# Mutating a nanobody against BolA

The target was the transcriptional regulator BolA from Holospora.

Target sequence: MNFTTDSSVTNVVWVHQQLIQAFPGALVTVTDTRKDDQHLSVHIITALFKDVSLIQRHRQVYSALQGETGYRVHALSLCTQTPEEAS

Starting nanobody, numbered sequentially along the chain: QVQLQESGGGLVQAGGSLRLSCAASGNIFSIYAMGWYRQAPGKEREFVAAININGVTQYADSVKGRFTISRDNAKNTVYLQMNSLKPEDTAVYYCASGAAGYWGQGTQVTVSS

Predicted structure:
């Protein structure tokens, strides 16, 4: 998979695209909490998080964003759940 | 240098079976979910199946009941057992760890009618 930085898309769209590619079948919601495209809230629900620790889930999410979070996005908050946890 | 290596592709008649293998480096295999994707000529790459480090699986609707993903932790290998193959399953199949950003080189599967 060829990941490129494309400044023509918002960070909301970019984060969403990276996460749906990295976590197939996941339900991903990205919210721009301050309307500045810099303070994003991510909610990601996937069965692939079952029995994966919270620290490991967050690590996987940051890995999927290729180290761009501190560079591209000022702040990112994560809610990582399985479908069972979300129901 | 090679992080993911697929094998097992080939030519098979419709209704037949194939088993694909993907050998992965241990640091990818033990941390990230592994999956299979496929791409037919002129089409976008699509998700097929995934398995997490604990053995939890997901499948695309088009392959549910026909394909089975599994893992062998001793060999750092993921398998895709493909049964009841159809001509529309013809594609290059890629092993991938999407969260790690690694892709294999692909293996061709061709299903003849």
């Amino acid at each position: 998979m060829n990941f490129t930085t494309d400044s023509s898309v918002t960070n909301v769209v970019w984060v969403h695209q990276q996460l749906i590619q990295a976590f197939p079948g996941a339900l991903v919601t990205v919210t721009d909490t301050r309307k500045d495209d810099q303070h994003l809230s991510v909610h990601i629900i996937t069965a692939l998080f079952k029995d994966v620790s919270l620290i490991q889930r967050h690590r996987q999410v940051y890995s999927a964003l290729q180290g761009e979070t501190g560079y591209r996005v000022h702040a990112l908050s994560l809610c990582t759940q399985t479908p069972e946890e979300a129901s | 240098q090679v992080q993911l290596q697929e094998s097992g592709g080939g030519l098979v008649q419709a209704g037949g079976s194939l088993r694909l293998s993907c050998a992965a480096s241990g640091n990818i295999f033990s941390i990230y979910a592994m999956g299979w994707y496929r791409q037919a000529p002129g089409k976008e790459r699509e998700f097929v199946a995934a398995i997490n480090i604990n053995g939890v699986t997901q499948y695309a609707d088009s392959v549910k009941g026909r394909f089975t993903i599994s893992r062998d932790n001793a060999k750092n290998t993921v398998y895709l057992q493909m049964n009841s193959l159809k001509p529309e399953d013809t594609a290059v199949y890629y092993c991938a760890s999407g969260a790690a950003g690694y892709w294999g080189q692909g293996t061709q599967v061709t299903v003849s009618s």

All structures and binding changes described here were computed by a model, and none was measured.

## Round 1: N52S and G98Y

The N52S and G98Y variant was predicted to bind far worse and was dropped. In CDR2, N52 had packed against target L48 and hydrogen-bonded to the backbone of target L48 and K50, while G98 in CDR3 only grazed target A22. Serine may have been too short, or tyrosine too bulky, but the model could not place the variant reliably.

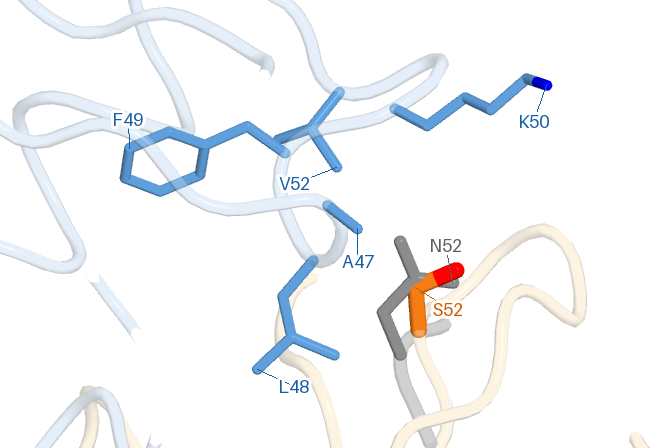
N52S near target L48 and K50, with the old side chain gray, the new one orange and target residues blue. The close-ups each come from a single predicted structure, whose polar contacts are dashed; the discussion ignores those that don't recur across predictions.

## Round 2: G98N

With G98N, the nanobody was expected to associate more readily, making this the best design so far. Where glycine had no side chain to offer, asparagine rested on target A22 and hydrogen-bonded to the backbone of target Q21, which plausibly explained the gain. Binder I31 also reached target R59, although binder A99 left target F23.

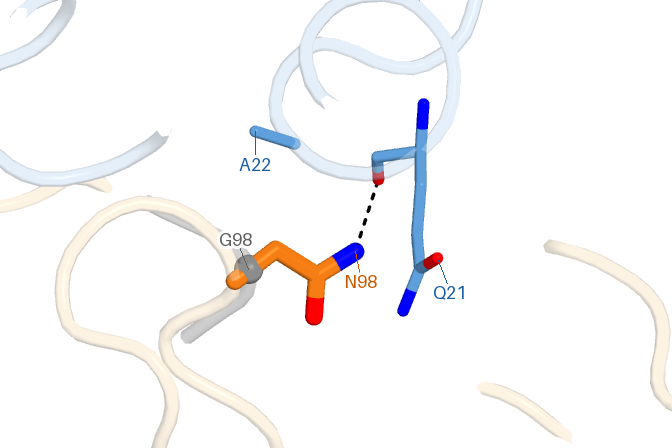
G98N beside target Q21 and A22.

## Round 3: N54R, Q58L and A99F

Per the model, N54R, Q58L and A99F together impaired recognition, so none was kept. In CDR2, arginine preserved the contacts of N54 with target D51 but lost a hydrogen bond to the target K50 backbone, and L58 gained packing on target L48. In CDR3, F99 lost the backbone hydrogen bond that alanine had made to target S63. Either loss could have contributed.

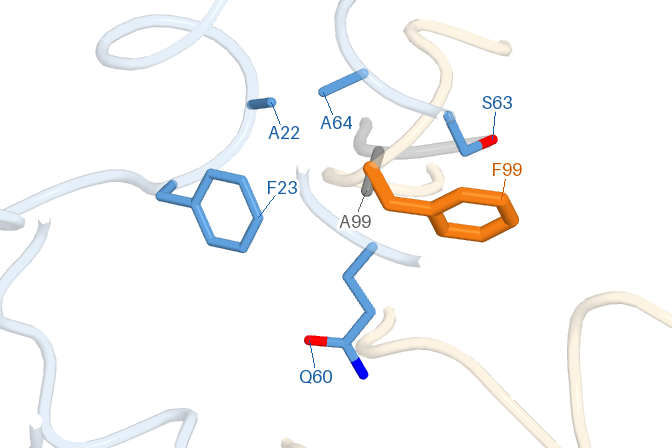
A99F among target A22, F23, Q60, S63 and A64.

## Round 4: I53T, Q58L and A100G

Introducing I53T, Q58L and A100G tightened the predicted grip, and all three were carried forward. Q58 had only brushed the target, whereas leucine packed against target L48, a natural nonpolar pairing. T53 largely gave up isoleucine's contact with target V52, and position 100 still just skimmed target S63. Binder A99 regained target F23 as binder N98 eased off target A22. The leucine contact was an attractive explanation, though not an isolated one.

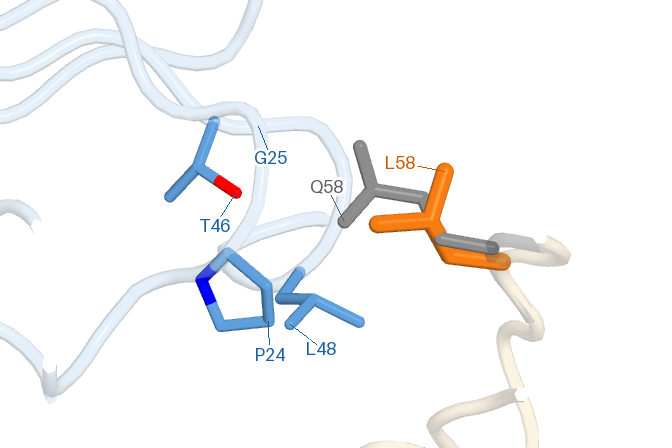
Q58L near target P24, G25, T46 and L48.

## Round 5: Y32F, A50Y and N98L

With Y32F, A50Y and N98L, modelled binding became much worse, and the round 4 design stayed. In CDR1, F32 lacked the hydroxyl that had bonded to target S63. Y50 in CDR2 extended alanine's contact with target L48 to target P24, and L98 packed on target A22, F23 and L48. Despite this added contact, binder N52 lost its packing on target L48, perhaps through crowding.

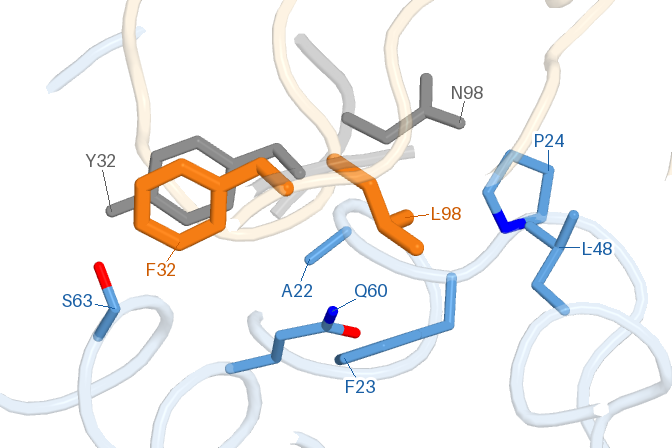
N98L and Y32F with target A22, F23, P24, L48, Q60 and S63.

## Round 6: N54G and N98I

Under N54G and N98I, predicted affinity rose, and both joined the best design so far. Glycine gave up the contacts of N54 with target D51. Isoleucine, like the asparagine before it, touched the target only lightly, around A22, P24 and L48. Next door, binder A99 left target Q60 but gained packing and a backbone-to-backbone hydrogen bond with target A22. CDR3 may have seated better, though neither mutation could be credited alone.

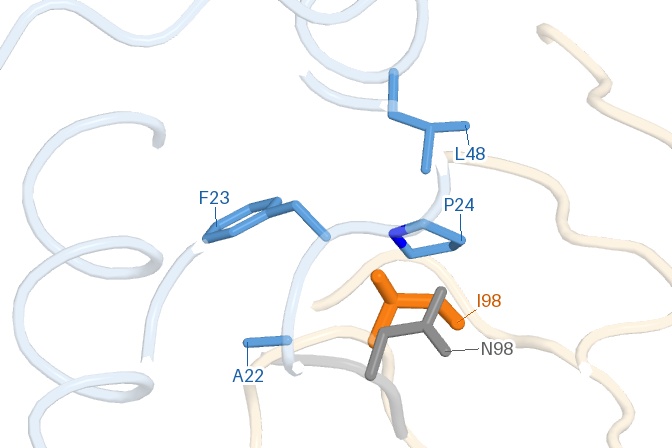
N98I beside target A22, F23, P24 and L48.

## Round 7: I98Y

The I98Y variant was computed to be severely impaired and was discarded. Tyrosine made more contact than isoleucine, packing on target F23, P24 and L48 and bonding to the backbone of that proline. However, binder I31 lost its hydrogen bond to target Q60, and binder Y32 lost target S63. The large ring probably shifted the nanobody, pulling CDR1 off the target helix.

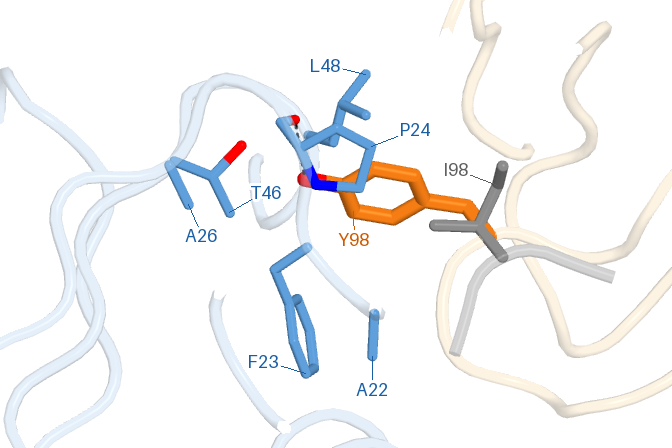
I98Y among target A22, F23, P24, A26, T46 and L48.

## Round 8: Y32F and A50Y

Carrying Y32F and A50Y, the nanobody was expected to associate far less readily, so the round 6 design stayed. F32 still leaned on target S63 but lost tyrosine's hydrogen bond there and its packing on target Q60. Y50 touched target L48, as alanine had. Binder A99 also lost its backbone bond to target A64, suggesting a disturbance that spread to CDR3.

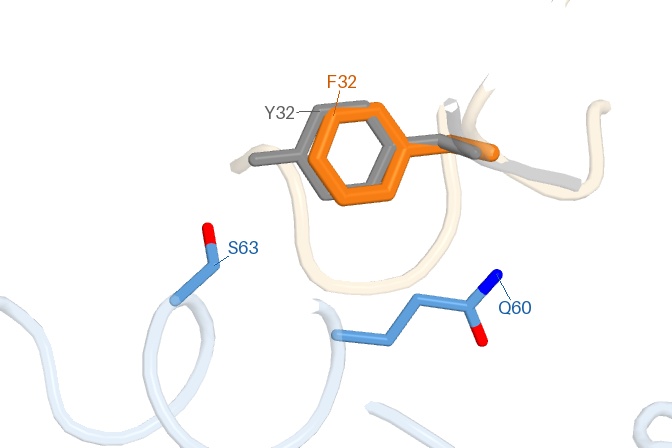
Y32F beside target Q60 and S63.

## Round 9: L58A and G100T

According to the model, L58A with G100T badly damaged recognition, and both were dropped. Alanine shortened the side chain that had packed on target L48, while threonine put a branched side chain where glycine had skimmed target S63. No dependable bound arrangement emerged, leaving the cause open.

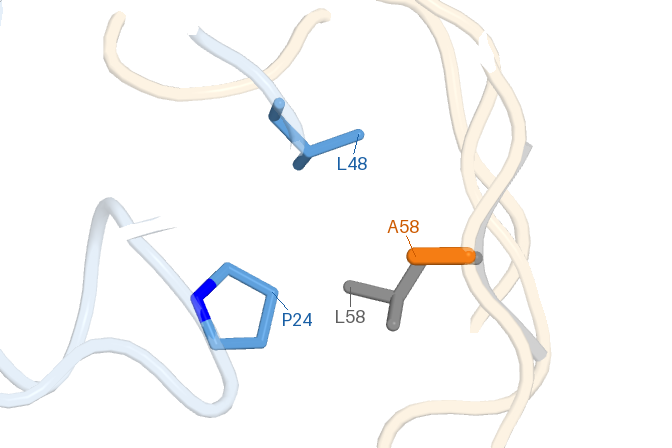
L58A near target P24 and L48.

## Round 10: A50Y

A50Y alone greatly loosened the predicted grip and was not kept. Alanine's methyl group had sat directly against target L48, and with tyrosine the model found no convincing complex. There was probably too little room for a ring, which could also account for rounds 5 and 8.

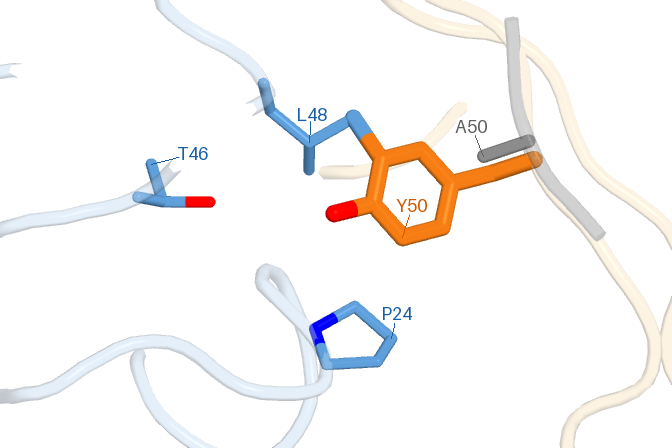
A50Y near target P24, T46 and L48.

## Round 11: Y32F, A50Y and I98L

With Y32F, A50Y and I98L, predicted binding fell sharply, and the round 6 design remained. F32 kept its packing but lacked the bond to target S63. Y50 spread across target P24 and L48, L98 pressed on target F23 and L48, and binder A99 stopped packing on target A22. Since A50Y was damaging by itself, this said little about leucine at 98.

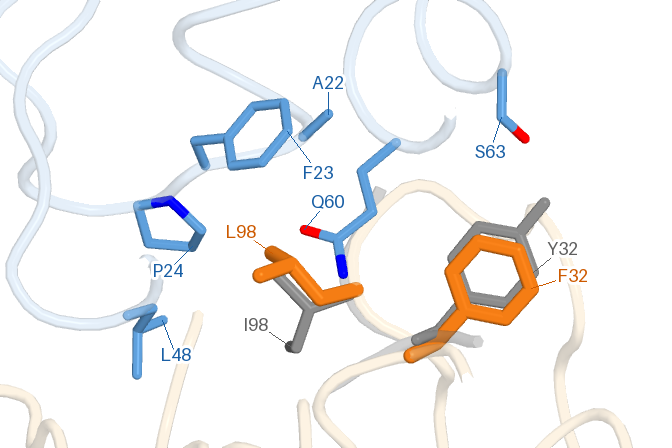
I98L and Y32F with target A22, F23, P24, L48, Q60 and S63.

## Round 12: Y32F and T57A

Under Y32F and T57A, computed affinity hardly moved, and neither was adopted. Position 57 in CDR2 had no stable target contact before or after. F32 kept the ring's packing on target Q60 and S63 without the hydrogen bond, suggesting that the hydroxyl was dispensable and had not driven the earlier losses.

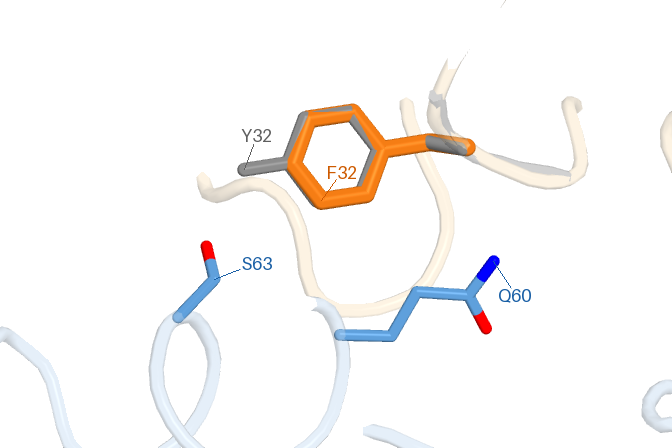
Y32F next to target Q60 and S63.

## Round 13: I31T and L58F

The I31T and L58F variant was predicted to bind less well and was set aside. T31 retained the backbone hydrogen bond to target Q60 but lost isoleucine's packing on target R59. F58 lay against target P24 and G25 instead of L48. Two nonpolar contacts thus disappeared, and the ring's new ones apparently did not compensate.

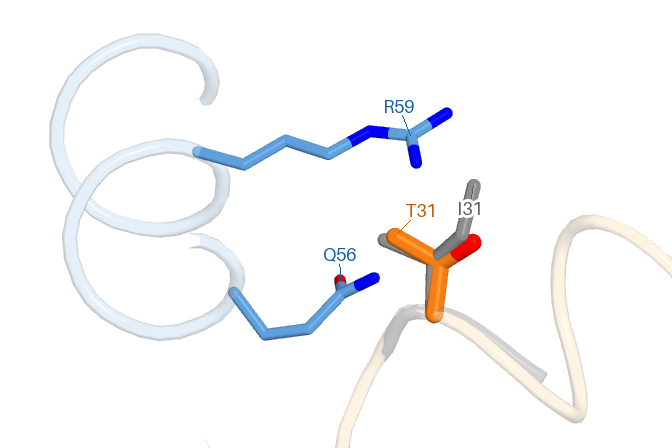
I31T near target Q56 and R59.

## Round 14: I31L and Y32F

With I31L and Y32F, the nanobody was expected to associate about as readily as the best design so far, which stayed. F32 again packed without bonding to target S63. L31 kept the backbone bond to target Q60 but lost target R59, so that packing seemed inessential. This shifted suspicion in round 13 toward L58F or threonine's polarity.

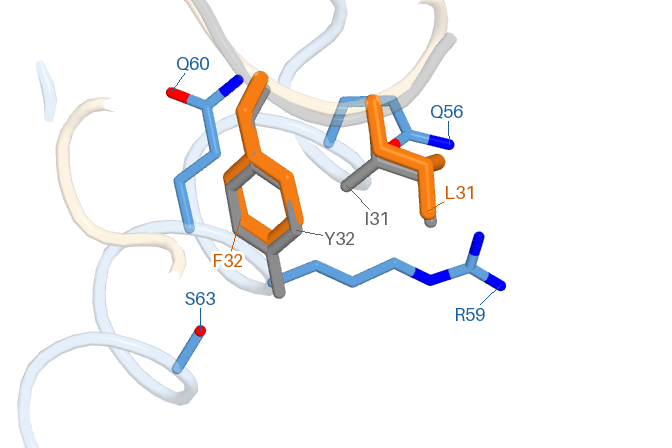
I31L and Y32F with target Q56, R59, Q60 and S63.

## Round 15: I31N and A99G

Per the model, I31N with A99G weakened recognition, and neither was retained. N31 kept its backbone bond to target Q60 but lost target R59. G99 preserved the backbone bonds to target A22, S63 and A64, yet had no methyl group to pack on target A22 and F23. That missing packing, a more flexible loop or polarity at 31 could each have mattered.

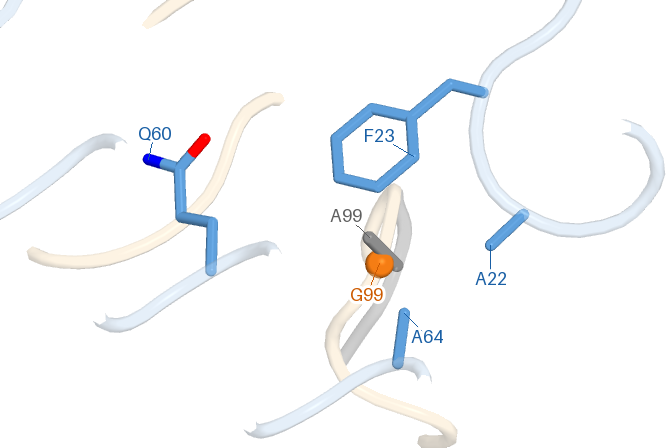
A99G among target A22, F23, Q60 and A64.

## Round 16: G100Y

G100Y loosened the modelled grip and was dropped. Tyrosine, like glycine, only grazed target S63. Neighboring binder A99 gained packing on target Q60 but lost its packing on target A22 and its backbone bond to target S63. The added bulk seemed to reposition CDR3 while contributing little itself.

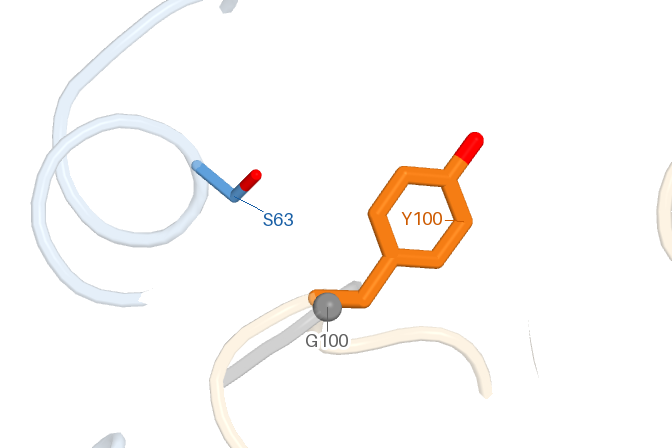
G100Y beside target S63.

## Round 17: A33N and G100Q

With A33N and G100Q, predicted binding became much worse, and both were discarded. In CDR1, A33 had only brushed target Q60, whereas asparagine hydrogen-bonded to it and packed on target L48. Q100 still just skimmed target S63. Binder I31 lost its bond to target Q60 and binder Y32 lost target S63, so the new contacts may have displaced more useful ones.

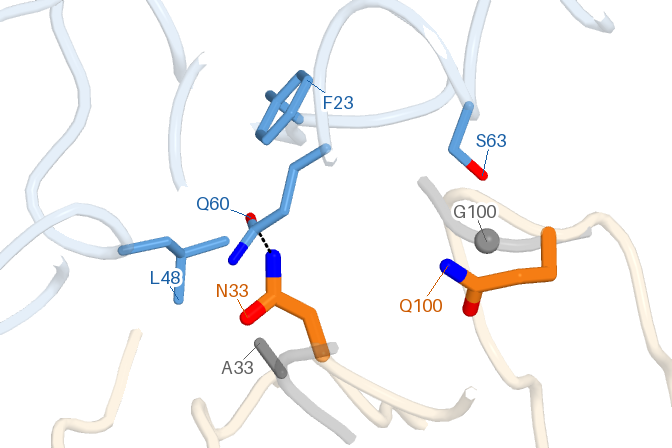
A33N and G100Q with target F23, L48, Q60 and S63.

## The best design

The round 6 design was the best overall. It differed from the start by I53T, N54G, Q58L, G98I and A100G, and was predicted to bind far better, with a confidently modelled interface.

Final sequence: QVQLQESGGGLVQAGGSLRLSCAASGNIFSIYAMGWYRQAPGKEREFVAAINTGGVTLYADSVKGRFTISRDNAKNTVYLQMNSLKPEDTAVYYCASIAGGYWGQGTQVTVSS

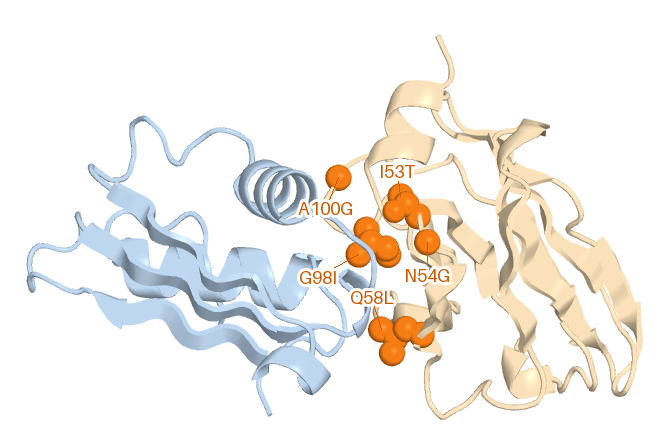
The final complex, with the target pale blue, the nanobody pale orange and the side chains that differ from the start as orange spheres.

## What this target wants from a binder

The predictions favored a close fit around target L48, using a small alanine at binder 50, leucine at 58, and N52 bonded to the backbone of target L48 and K50. Binder F47 and V56 flanked these on target P24 and K50, though neither was varied.

Along the target helix bearing Q60 and S63, the model favored an aromatic ring at binder 32, with or without a hydroxyl, and isoleucine or leucine at 31. In CDR3, it favored alanine at 99, packed on target A22 and F23 with its backbone bonded to target A22, S63 and A64, between a lightly touching isoleucine at 98 and glycine at 100.

The clearest mutations to avoid were tyrosines at binder 50, 98 and 100, each of which lowered predicted binding on its own. Asparagine at 33, polar residues at 31 and replacements for L58 or A99 were also disfavored, but only in combinations. Extra contacts tended to be a poor bargain when they unseated the existing ones of CDR1 or A99.